Our starting design is a helical minibinder of 93 residues, and its target is an OmpR/PhoB-type domain-containing protein from Sphingomonadales.

Target sequence: MPNQTCPHCGEQLVEDTKIAYGNIIVEDRGVLYFQGERLELPRVQHQIVEALIAARGRALTRSYLAEWLDGDVFDQSISVYVGRVRSTFREIDPDFDQIVSVRGFAAYKWEFKSGRGHRVTH

Starting design: SREEYERKYEEYIKKIEKMSRRLKRLADLSDDGKKLEDIFKDNLKDMIEDLEDIIEEEDDEELKRDFESFEMAFDVPESAFEAEAREVERRLQ

Structure prediction before any mutation:
Amino acid sequence: MPNQTCPHCGEQLVEDTKIAYGNIIVEDRGVLYFQGERLELPRVQHQIVEALIAARGRALTRSYLAEWLDGDVFDQSISVYVGRVRSTFREIDPDFDQIVSVRGFAAYKWEFKSGRGHRVTH
Amino acid sequence: SREEYERKYEEYIKKIEKMSRRLKRLADLSDDGKKLEDIFKDNLKDMIEDLEDIIEEEDDEELKRDFESFEMAFDVPESAFEAEAREVERRLQ
């Protein structure tokens, strides 16, 4: 594999294709890490997470996510796949809420919370 | 007309609330139901919030445009929910 180096400073870029944001690390082939725990997602779900994490908190429309998937799903199906992603993350953290809907379900963003303000209410 | 969209709003709210009650019931009965709830509950909440925002739009042309967009986006998640809920119910028999 060719060595990837920043052309300006010569610093070694990360050789693997990891994408990281908050407490998520996205790797290839359906693998990601959430709070240090390994999680495998089916291809479509993994690609949606990859897009949202690469956007680093920017909102992505259903149309953009469908295009990211190279037309493999219709944009009307995106909300169902997002729900499946949420369900999978909730197997690790039942309070997972980092995928945020914007204007109903027109767009989605990844919003990292540092763990402050735990929701322990009685 | 606005009155027509207000009637549709009430019909969608009732439909979504019925889906929510079915989901809660299934979640109480099985782990399959709990997984179904994890998949769909945020979608149902988002739908209600979207409709509440739409029906309060002051401009009738924006109301029409946004309501019709909601209707177009509602069919696939509703059909997916119906199919998956039926399968969970079948397994409970």
């Amino acid at each position: 594999m060719p060595n990837q180096t920043c052309p300006h400073c010569g610093e070694q870029l990360v050789e693997d294709t990891k994408i990281a944001y908050g407490n998520i690390i996205v790797e290839d082939r359906g693998v990601l890490y959430f709070q240090g725990e390994r999680l495998e997602l089916p291809r479509v779900q993994h690609q949606i997470v990859e897009a949202l994490i690469a956007a680093r908190g920017r909102a992505l429309t259903r149309s953009y996510l469908a295009e990211w998937l190279d037309g493999d799903v219709f944009d009307q199906s995106i909300s169902v796949y997002v729900g499946r992603v949420r369900s999978t993350f909730r197997e690790i953290d039942p309070d997972f809420d980092q995928i945020v809907s914007v204007r109903g379900f027109a767009a989605y963003k990844w919003e990292f919370k540092s763990g402050r303000g735990h929701r322990v209410t009685h | 007309s606005r009155e027509e969209y207000e009637r549709k709003y009430e019909e969608y709210i009732k439909k979504i609330e019925k889906m929510s009650r079915r989901l809660k019931r299934l979640a109480d009965l099985s782990d399959d139901g709990k997984k179904l709830e994890d998949i769909f509950k945020d979608n149902l909440k988002d739908m209600i919030e979207d409709l509440e925002d739409i029906i309060e739009e002051e401009d009738d042309e924006e109301l029409k445009r946004d309501f019709e967009s909601f209707e177009m986006a509602f069919d696939v998640p509703e059909s997916a929910f119906e199919a998956e809920a039926r399968e969970v119910e079948r397994r409970l028999q």

The design leans on the target with its second and third helices. From helix 2, K35 forms a salt bridge with the target's E91, and D42 pairs with the target's R86 and R90. Further along, D46 hydrogen-bonds to S101 on a target strand. From helix 3, V76, P77 and A80 cover the target's surface from Q76 to V80, while E84 pairs with the target's R84.

All the structures and binding outcomes we will discuss come from computation, not measurement. Every mutation is in the binder, and each candidate is built on, and compared with, the best design so far.

## Candidate 1: E84P

We begin in helix 3, where proline replaces the glutamate paired with the target's R84. Predicted affinity falls sharply, and no reliable bound arrangement emerges. Proline removes the charge and tends to disrupt helices, so either effect could be responsible.

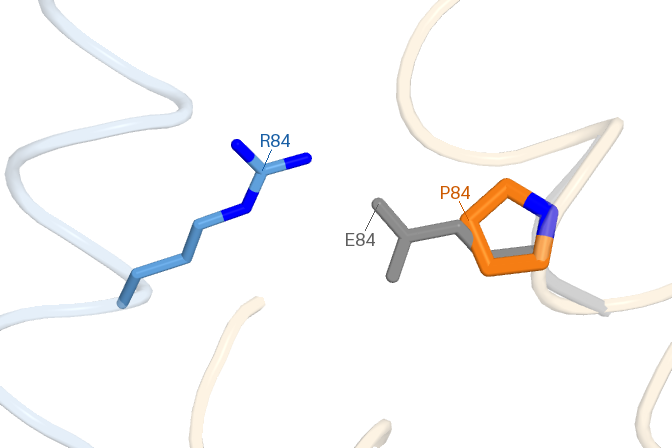
E84P is overlaid on the earlier pose near target R84, with the old side chain gray, the new one orange and target residues blue. Dashes in these pictures mark polar contacts in a single prediction; some don't hold up in repeat predictions, and the text doesn't count them.

## Candidate 2: K35M+I39L

K35 pairs with the target's E91, and I39 rests against the target's G83 and R84. Changing both brings a large fall in predicted affinity, with no convincing docking. Methionine cannot form the salt bridge, though leucine's different branching may also contribute.

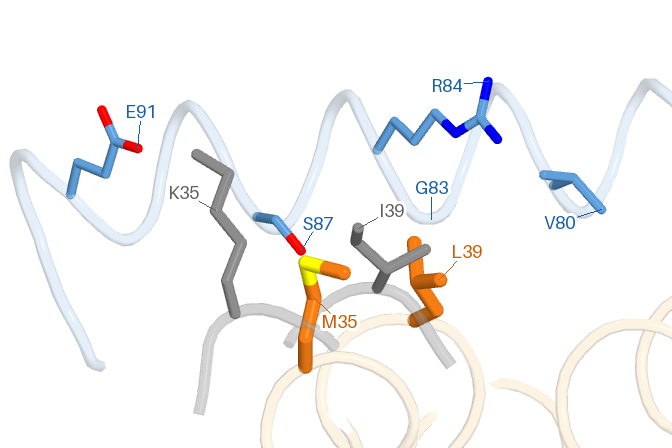
K35M+I39L is shown with target G83, R84, S87 and E91.

## Candidate 3: D38L+D42E+A80R

Here D38 touches the target's S87, D42 engages the target's R86 and R90, and A80 meets the target's V80. Predicted affinity falls steeply, and the binder's placement becomes uncertain. The new side chains are all larger, so crowding is plausible, but we cannot single one out.

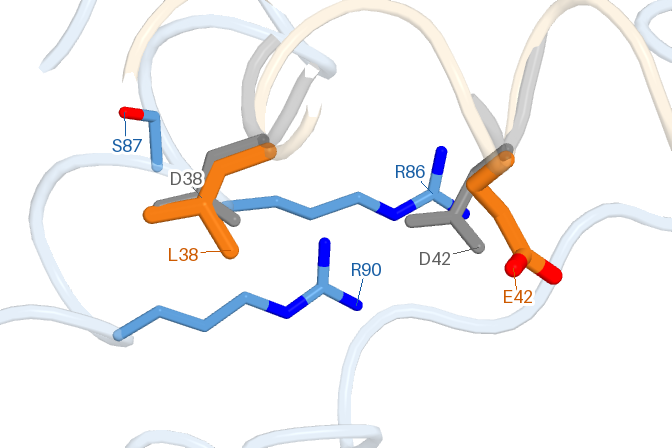
D38L and D42E are overlaid on the earlier pose beside target R86, S87 and R90.

## Candidate 4: E17R

This mutation reverses a charge in helix 1, where E17 has no lasting contact with the target. Predicted affinity rises, and we carry E17R forward. The arginine makes no lasting contact either, so the interface does not explain the gain.

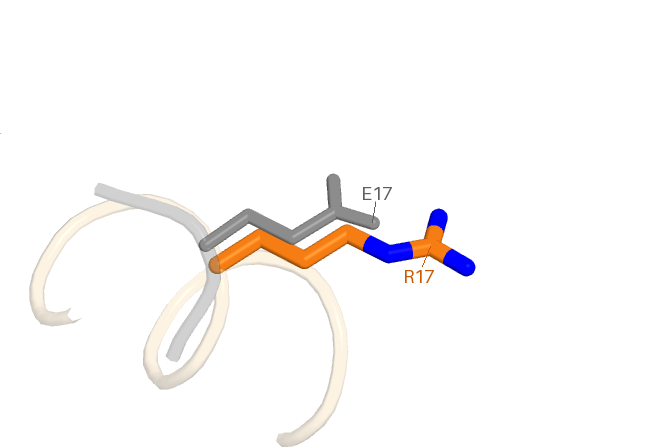
E17R is shown, with no target residue near enough to draw.

## Candidate 5: D38S+A73Q+D75N

D38 lies against the target's S87 and shares a backbone hydrogen bond with the target's R90. In helix 3, A73 touches the target's F105, while D75 has no regular partner.

Together the mutations raise predicted affinity, and this becomes the best design so far. S38 keeps the old contacts and adds a hydrogen bond to the target's S87. Q73 trades the target's F105 for a hydrogen bond to R62 and contact with Q76, and N75 remains unengaged. The new hydrogen bonds are a plausible reason, although the credit belongs to the whole set.

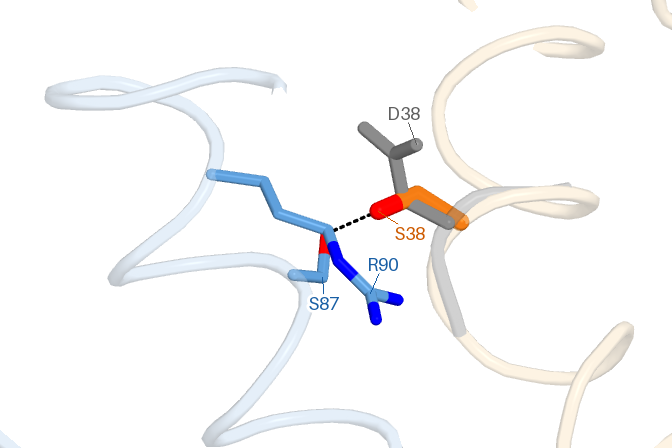
D38S is shown with target S87 and R90.

## Candidate 6: D46H+E49M+V76T

D46 hydrogen-bonds to the target's S101, E49 now lies along the target's R103, and V76 contacts the target's Q76 and S77. The result is a large fall in predicted affinity, without a dependable bound structure. Losing acids near the target's arginines could hurt, as could making a hydrophobic contact more polar.

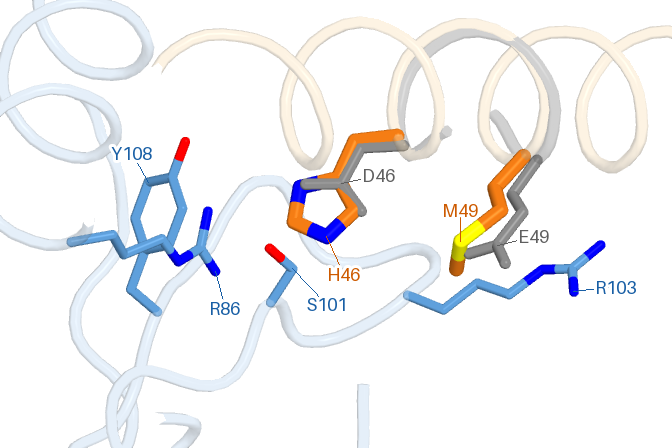
D46H and E49M are overlaid on the earlier pose near target R86, S101 and R103.

## Candidate 7: D42N+E49R+E52K

Three acids change at once. D42 pairs with the target's R90 and touches its R86, E49 lies against the target's R103, and E52 forms a salt bridge with that same arginine. Predicted affinity falls a long way, leaving the docking unresolved. Probably the lost salt bridges combine with repulsion between the new positive charges and the target's R103.

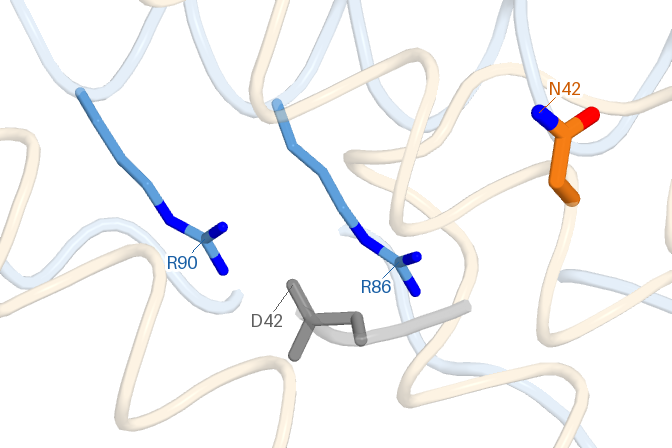
D42N is overlaid on the earlier pose beside target R86 and R90.

## Candidate 8: K35L+D53N

These mutations lie at opposite ends of helix 2's contact face, where K35 pairs with the target's E91 and D53 with the target's R103. Predicted affinity falls markedly.

L35 only grazes the target's S87, N53 has no stable partner, and E49 and E52 also let go of the target's R103. New contacts appear, including M47 with the target's F105 and D50 with its G104, but apparently cannot make up for the missing charge pairs.

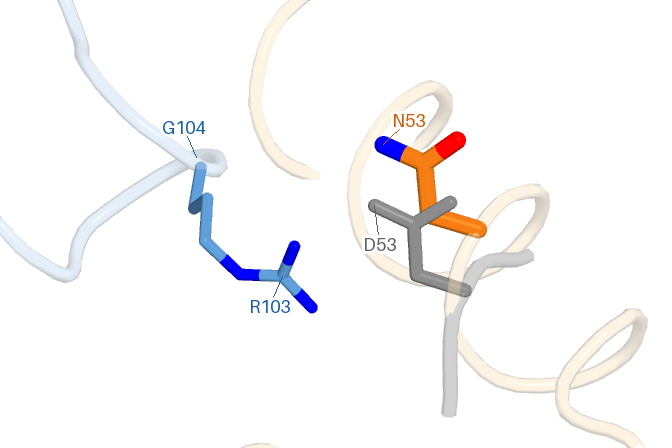
D53N is shown with target R103 and G104.

## Candidate 9: K35S

Now the lysine paired with the target's E91 changes alone. Down goes predicted affinity, by a wide margin, and no trustworthy complex is found. Serine is short and uncharged. Since the methionine and leucine candidates also fared badly, the salt bridge looks like an anchor.

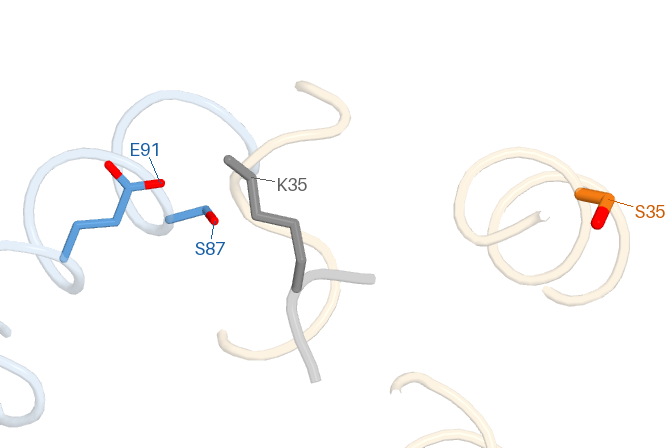
K35S is overlaid on the earlier pose near target S87 and E91.

## Candidate 10: I39L+Q73Y

I39 sits over the target's G83 and R84, while Q73 hydrogen-bonds to the target's R62 and touches its Q76. With this pair, predicted affinity falls.

L39 shifts toward the target's S87, keeping R84 but leaving G83. Y73 touches the same partners as glutamine, without the hydrogen bond. S38 also loses its hydrogen bond to the target's S87, and E84 its salt bridge, suggesting that the altered shapes disturb nearby polar contacts.

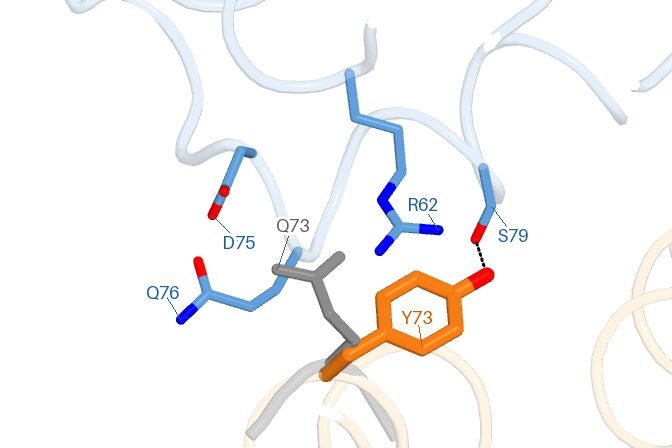
Q73Y is shown with target R62, D75, Q76 and S79.

## Candidate 11: D46A

Alanine takes the place of the aspartate that hydrogen-bonds to the target's S101. We see predicted affinity fall. A46 scarcely reaches that serine, S38 loses its hydrogen bond to the target's S87, and D53 lies less closely against the target's R103. The carboxylate may help hold helix 2 in position.

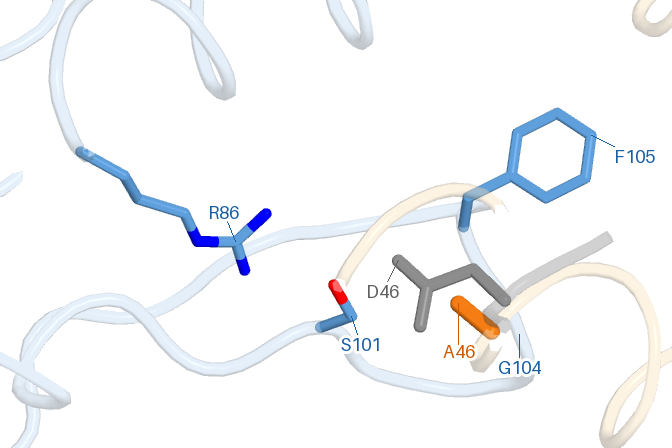
D46A is shown with target R86, S101, G104 and F105.

## Candidate 12: D46E

The same aspartate, partner of the target's S101, now grows by one carbon. Predicted affinity is essentially unchanged, so we keep D46.

E46 touches the target's S101 and forms a salt bridge with its R86. Meanwhile, K35 gains a hydrogen bond to the target's S87, and E49 a backbone hydrogen bond with the target's R103. Either acid seems to serve here, and extra contacts need not bring a predicted gain.

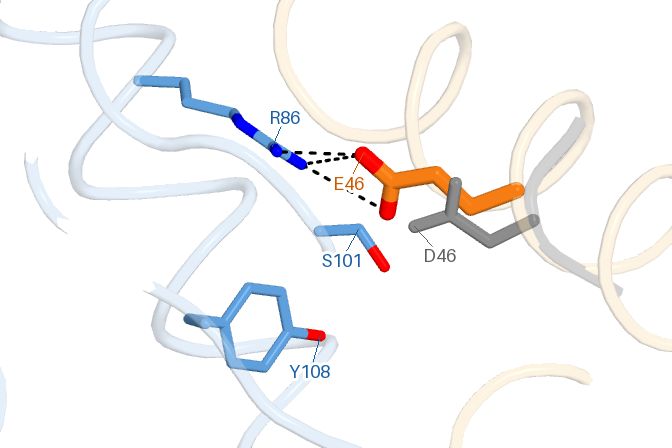
D46E is shown with target R86, S101 and Y108.

## Candidate 13: N43S

N43, midway along helix 2, rests on the target's S79 and hydrogen-bonds to its backbone. Shortening it makes predicted affinity fall heavily. S43 hardly contacts that residue, and Q73 loses its hydrogen bond to the target's R62. Serine is probably too small to fill this central space.

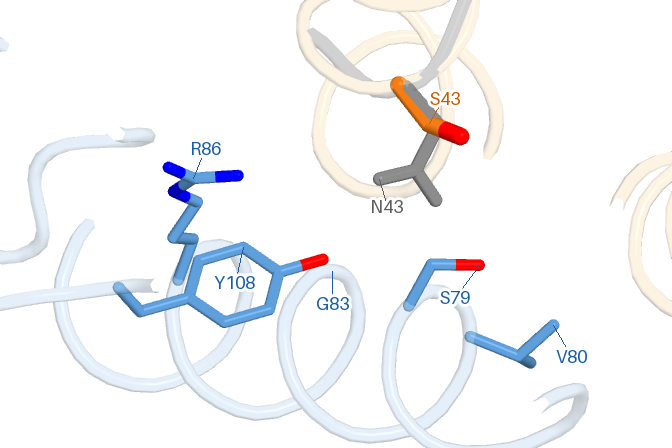
N43S is shown with target S79, V80, G83 and R86.

## Candidate 14: E49Y

An aromatic ring replaces the glutamate lying along the target's R103. Predicted affinity holds about level, and E49 stays. Y49 still rests against the arginine, although Q73 loses its hydrogen bond to the target's R62. Aromatic rings pair well with arginine, which may be why this position can do without a negative charge.

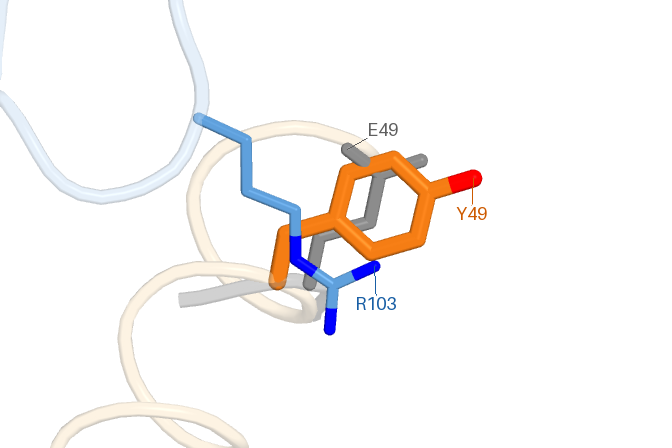
E49Y is shown with target R103.

## Candidate 15: E49K

That same glutamate beside the target's R103 becomes a lysine. The fall in predicted affinity is large. K49 moves to the target's G104, and both E52 and D53 lose their salt bridges with the target's R103, while D46 and M47 pick up the target's F105. Given that tyrosine is tolerated, the likely problem is a positive charge repelling the arginine.

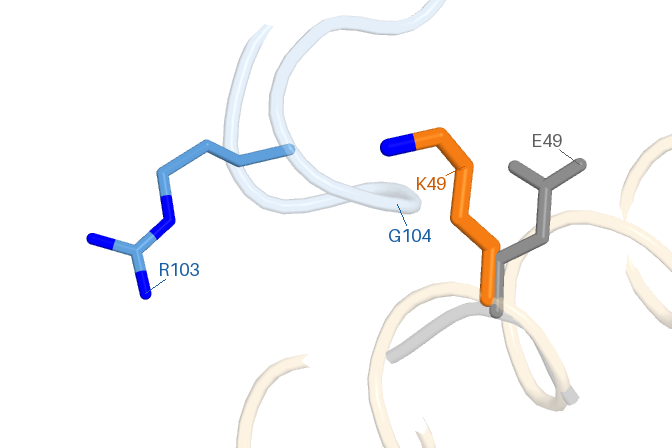
E49K is shown with target R103 and G104.

## Candidate 16: E52Y

Next, tyrosine replaces E52, which forms a salt bridge with the target's R103. Predicted affinity falls drastically, with no well-defined binding position. Unlike position 49, this one appears to need its charge.

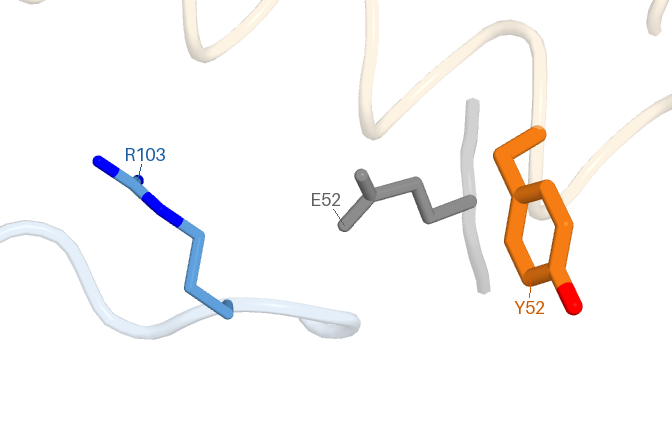
E52Y is shown with target R103.

## Candidate 17: N43I+P77V

N43 touches the target's S79 and hydrogen-bonds to its backbone, while P77 in helix 3 now only brushes the target's Q76, S79 and V80. Predicted affinity rises, making this the best design so far.

I43 rests on the target's S79 without the hydrogen bond, and V77 remains a faint contact. M72 gains the target's Q76, while D42 loses contact with the target's R86. Alongside N43S, this suggests that filling the space at 43 matters more than polarity. Removing proline may also steady helix 3, and we cannot separate the two effects.

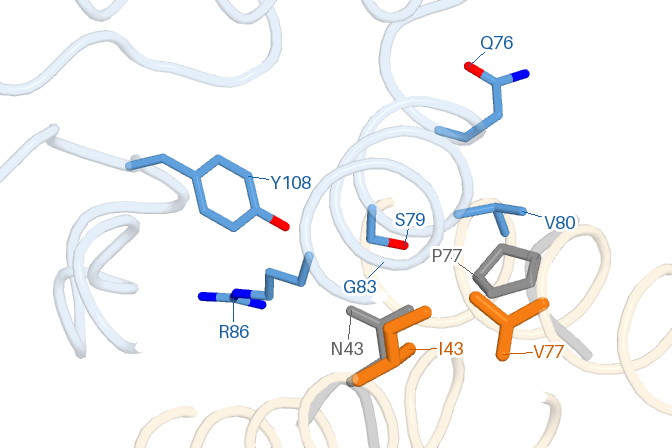
N43I+P77V is shown with target Q76, S79, V80 and G83.

## Candidate 18: E52Y+Q73F

E52 pairs with the target's R103, and Q73 hydrogen-bonds to the target's R62 while touching its Q76. With rings at both positions, predicted affinity falls substantially.

Y52 finds no lasting partner. F73 touches the target's R62, Q76 and F105 but cannot make the hydrogen bond, and M72 slips off the target's Q76. E52Y alone was damaging earlier, so it may account for much of this loss.

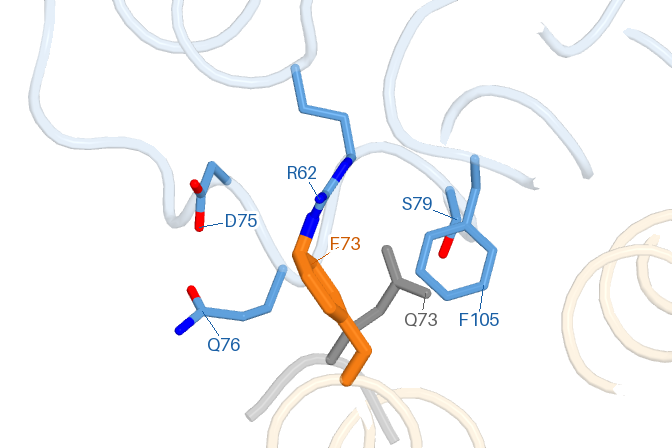
Q73F is shown with target R62, Q76 and F105.

## Candidate 19: F67M+M72R+A83E

Of these helix 3 residues, only M72 consistently touches the target, at Q76. Predicted affinity barely moves, and the mutations are not kept. R72 just skims the target's Q76, while M67 and E83 remain unengaged. These positions seem peripheral to the interface.

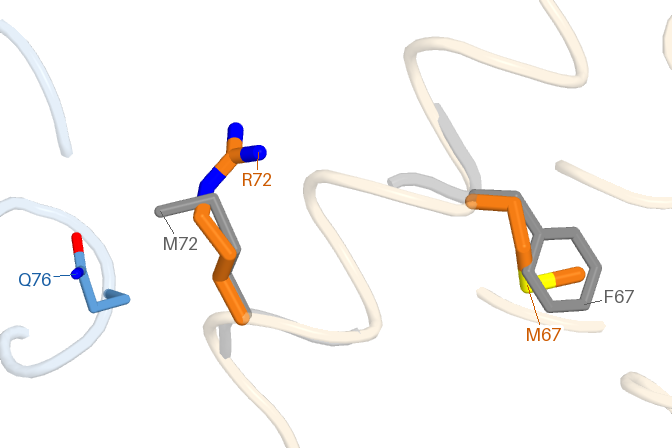
M72R and F67M are shown with target Q76.

## What this target wants

The best design overall is candidate 17, which carries E17R+D38S+N43I+A73Q+D75N+P77V. Its predicted affinity is far above that of the starting design, and its interface is modelled with confidence.

Final design: SREEYERKYEEYIKKIRKMSRRLKRLADLSDDGKKLESIFKDILKDMIEDLEDIIEEEDDEELKRDFESFEMQFNVVESAFEAEAREVERRLQ

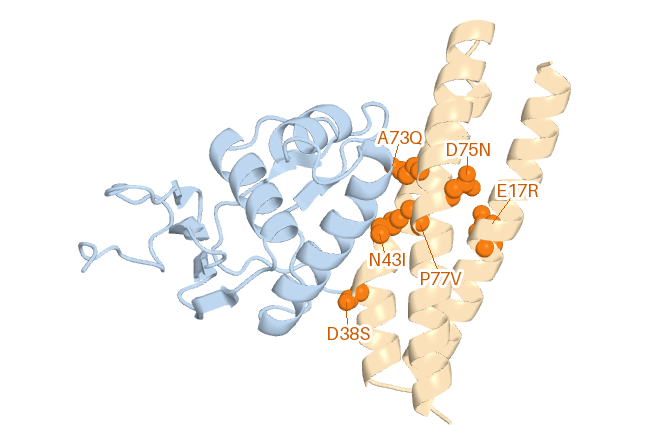
The final complex shows the target in pale blue and the binder in pale orange, with side chains that differ from the start as orange spheres.

The predictions favor complementary charges at both ends of helix 2's contact face: K35 for the target's E91, and E52 with D53 for the target's R103. Between them, position 46 prefers either acid near the target's S101, and position 49 accepts glutamate or tyrosine. D42 and E84 pair with the target's R90 and R84, though the evidence there comes only from combined mutations or proline.

In the middle, the favored design sets I39 against the target's G83 and R84, I43 against its S79, V76 against its Q76 and S77, and A80 against its V80. Polar S38 and Q73 hydrogen-bond to the target's S87 and R62. Like I43 and V77, they are supported as parts of a group, while R17 helps for reasons the contacts do not reveal.

The predictions argue against removing the charge at 35, 46 or 52, placing a positive charge at 49, shrinking 43, or putting proline at 84. More tentatively, they discourage leucine at 39 and aromatic rings at 73.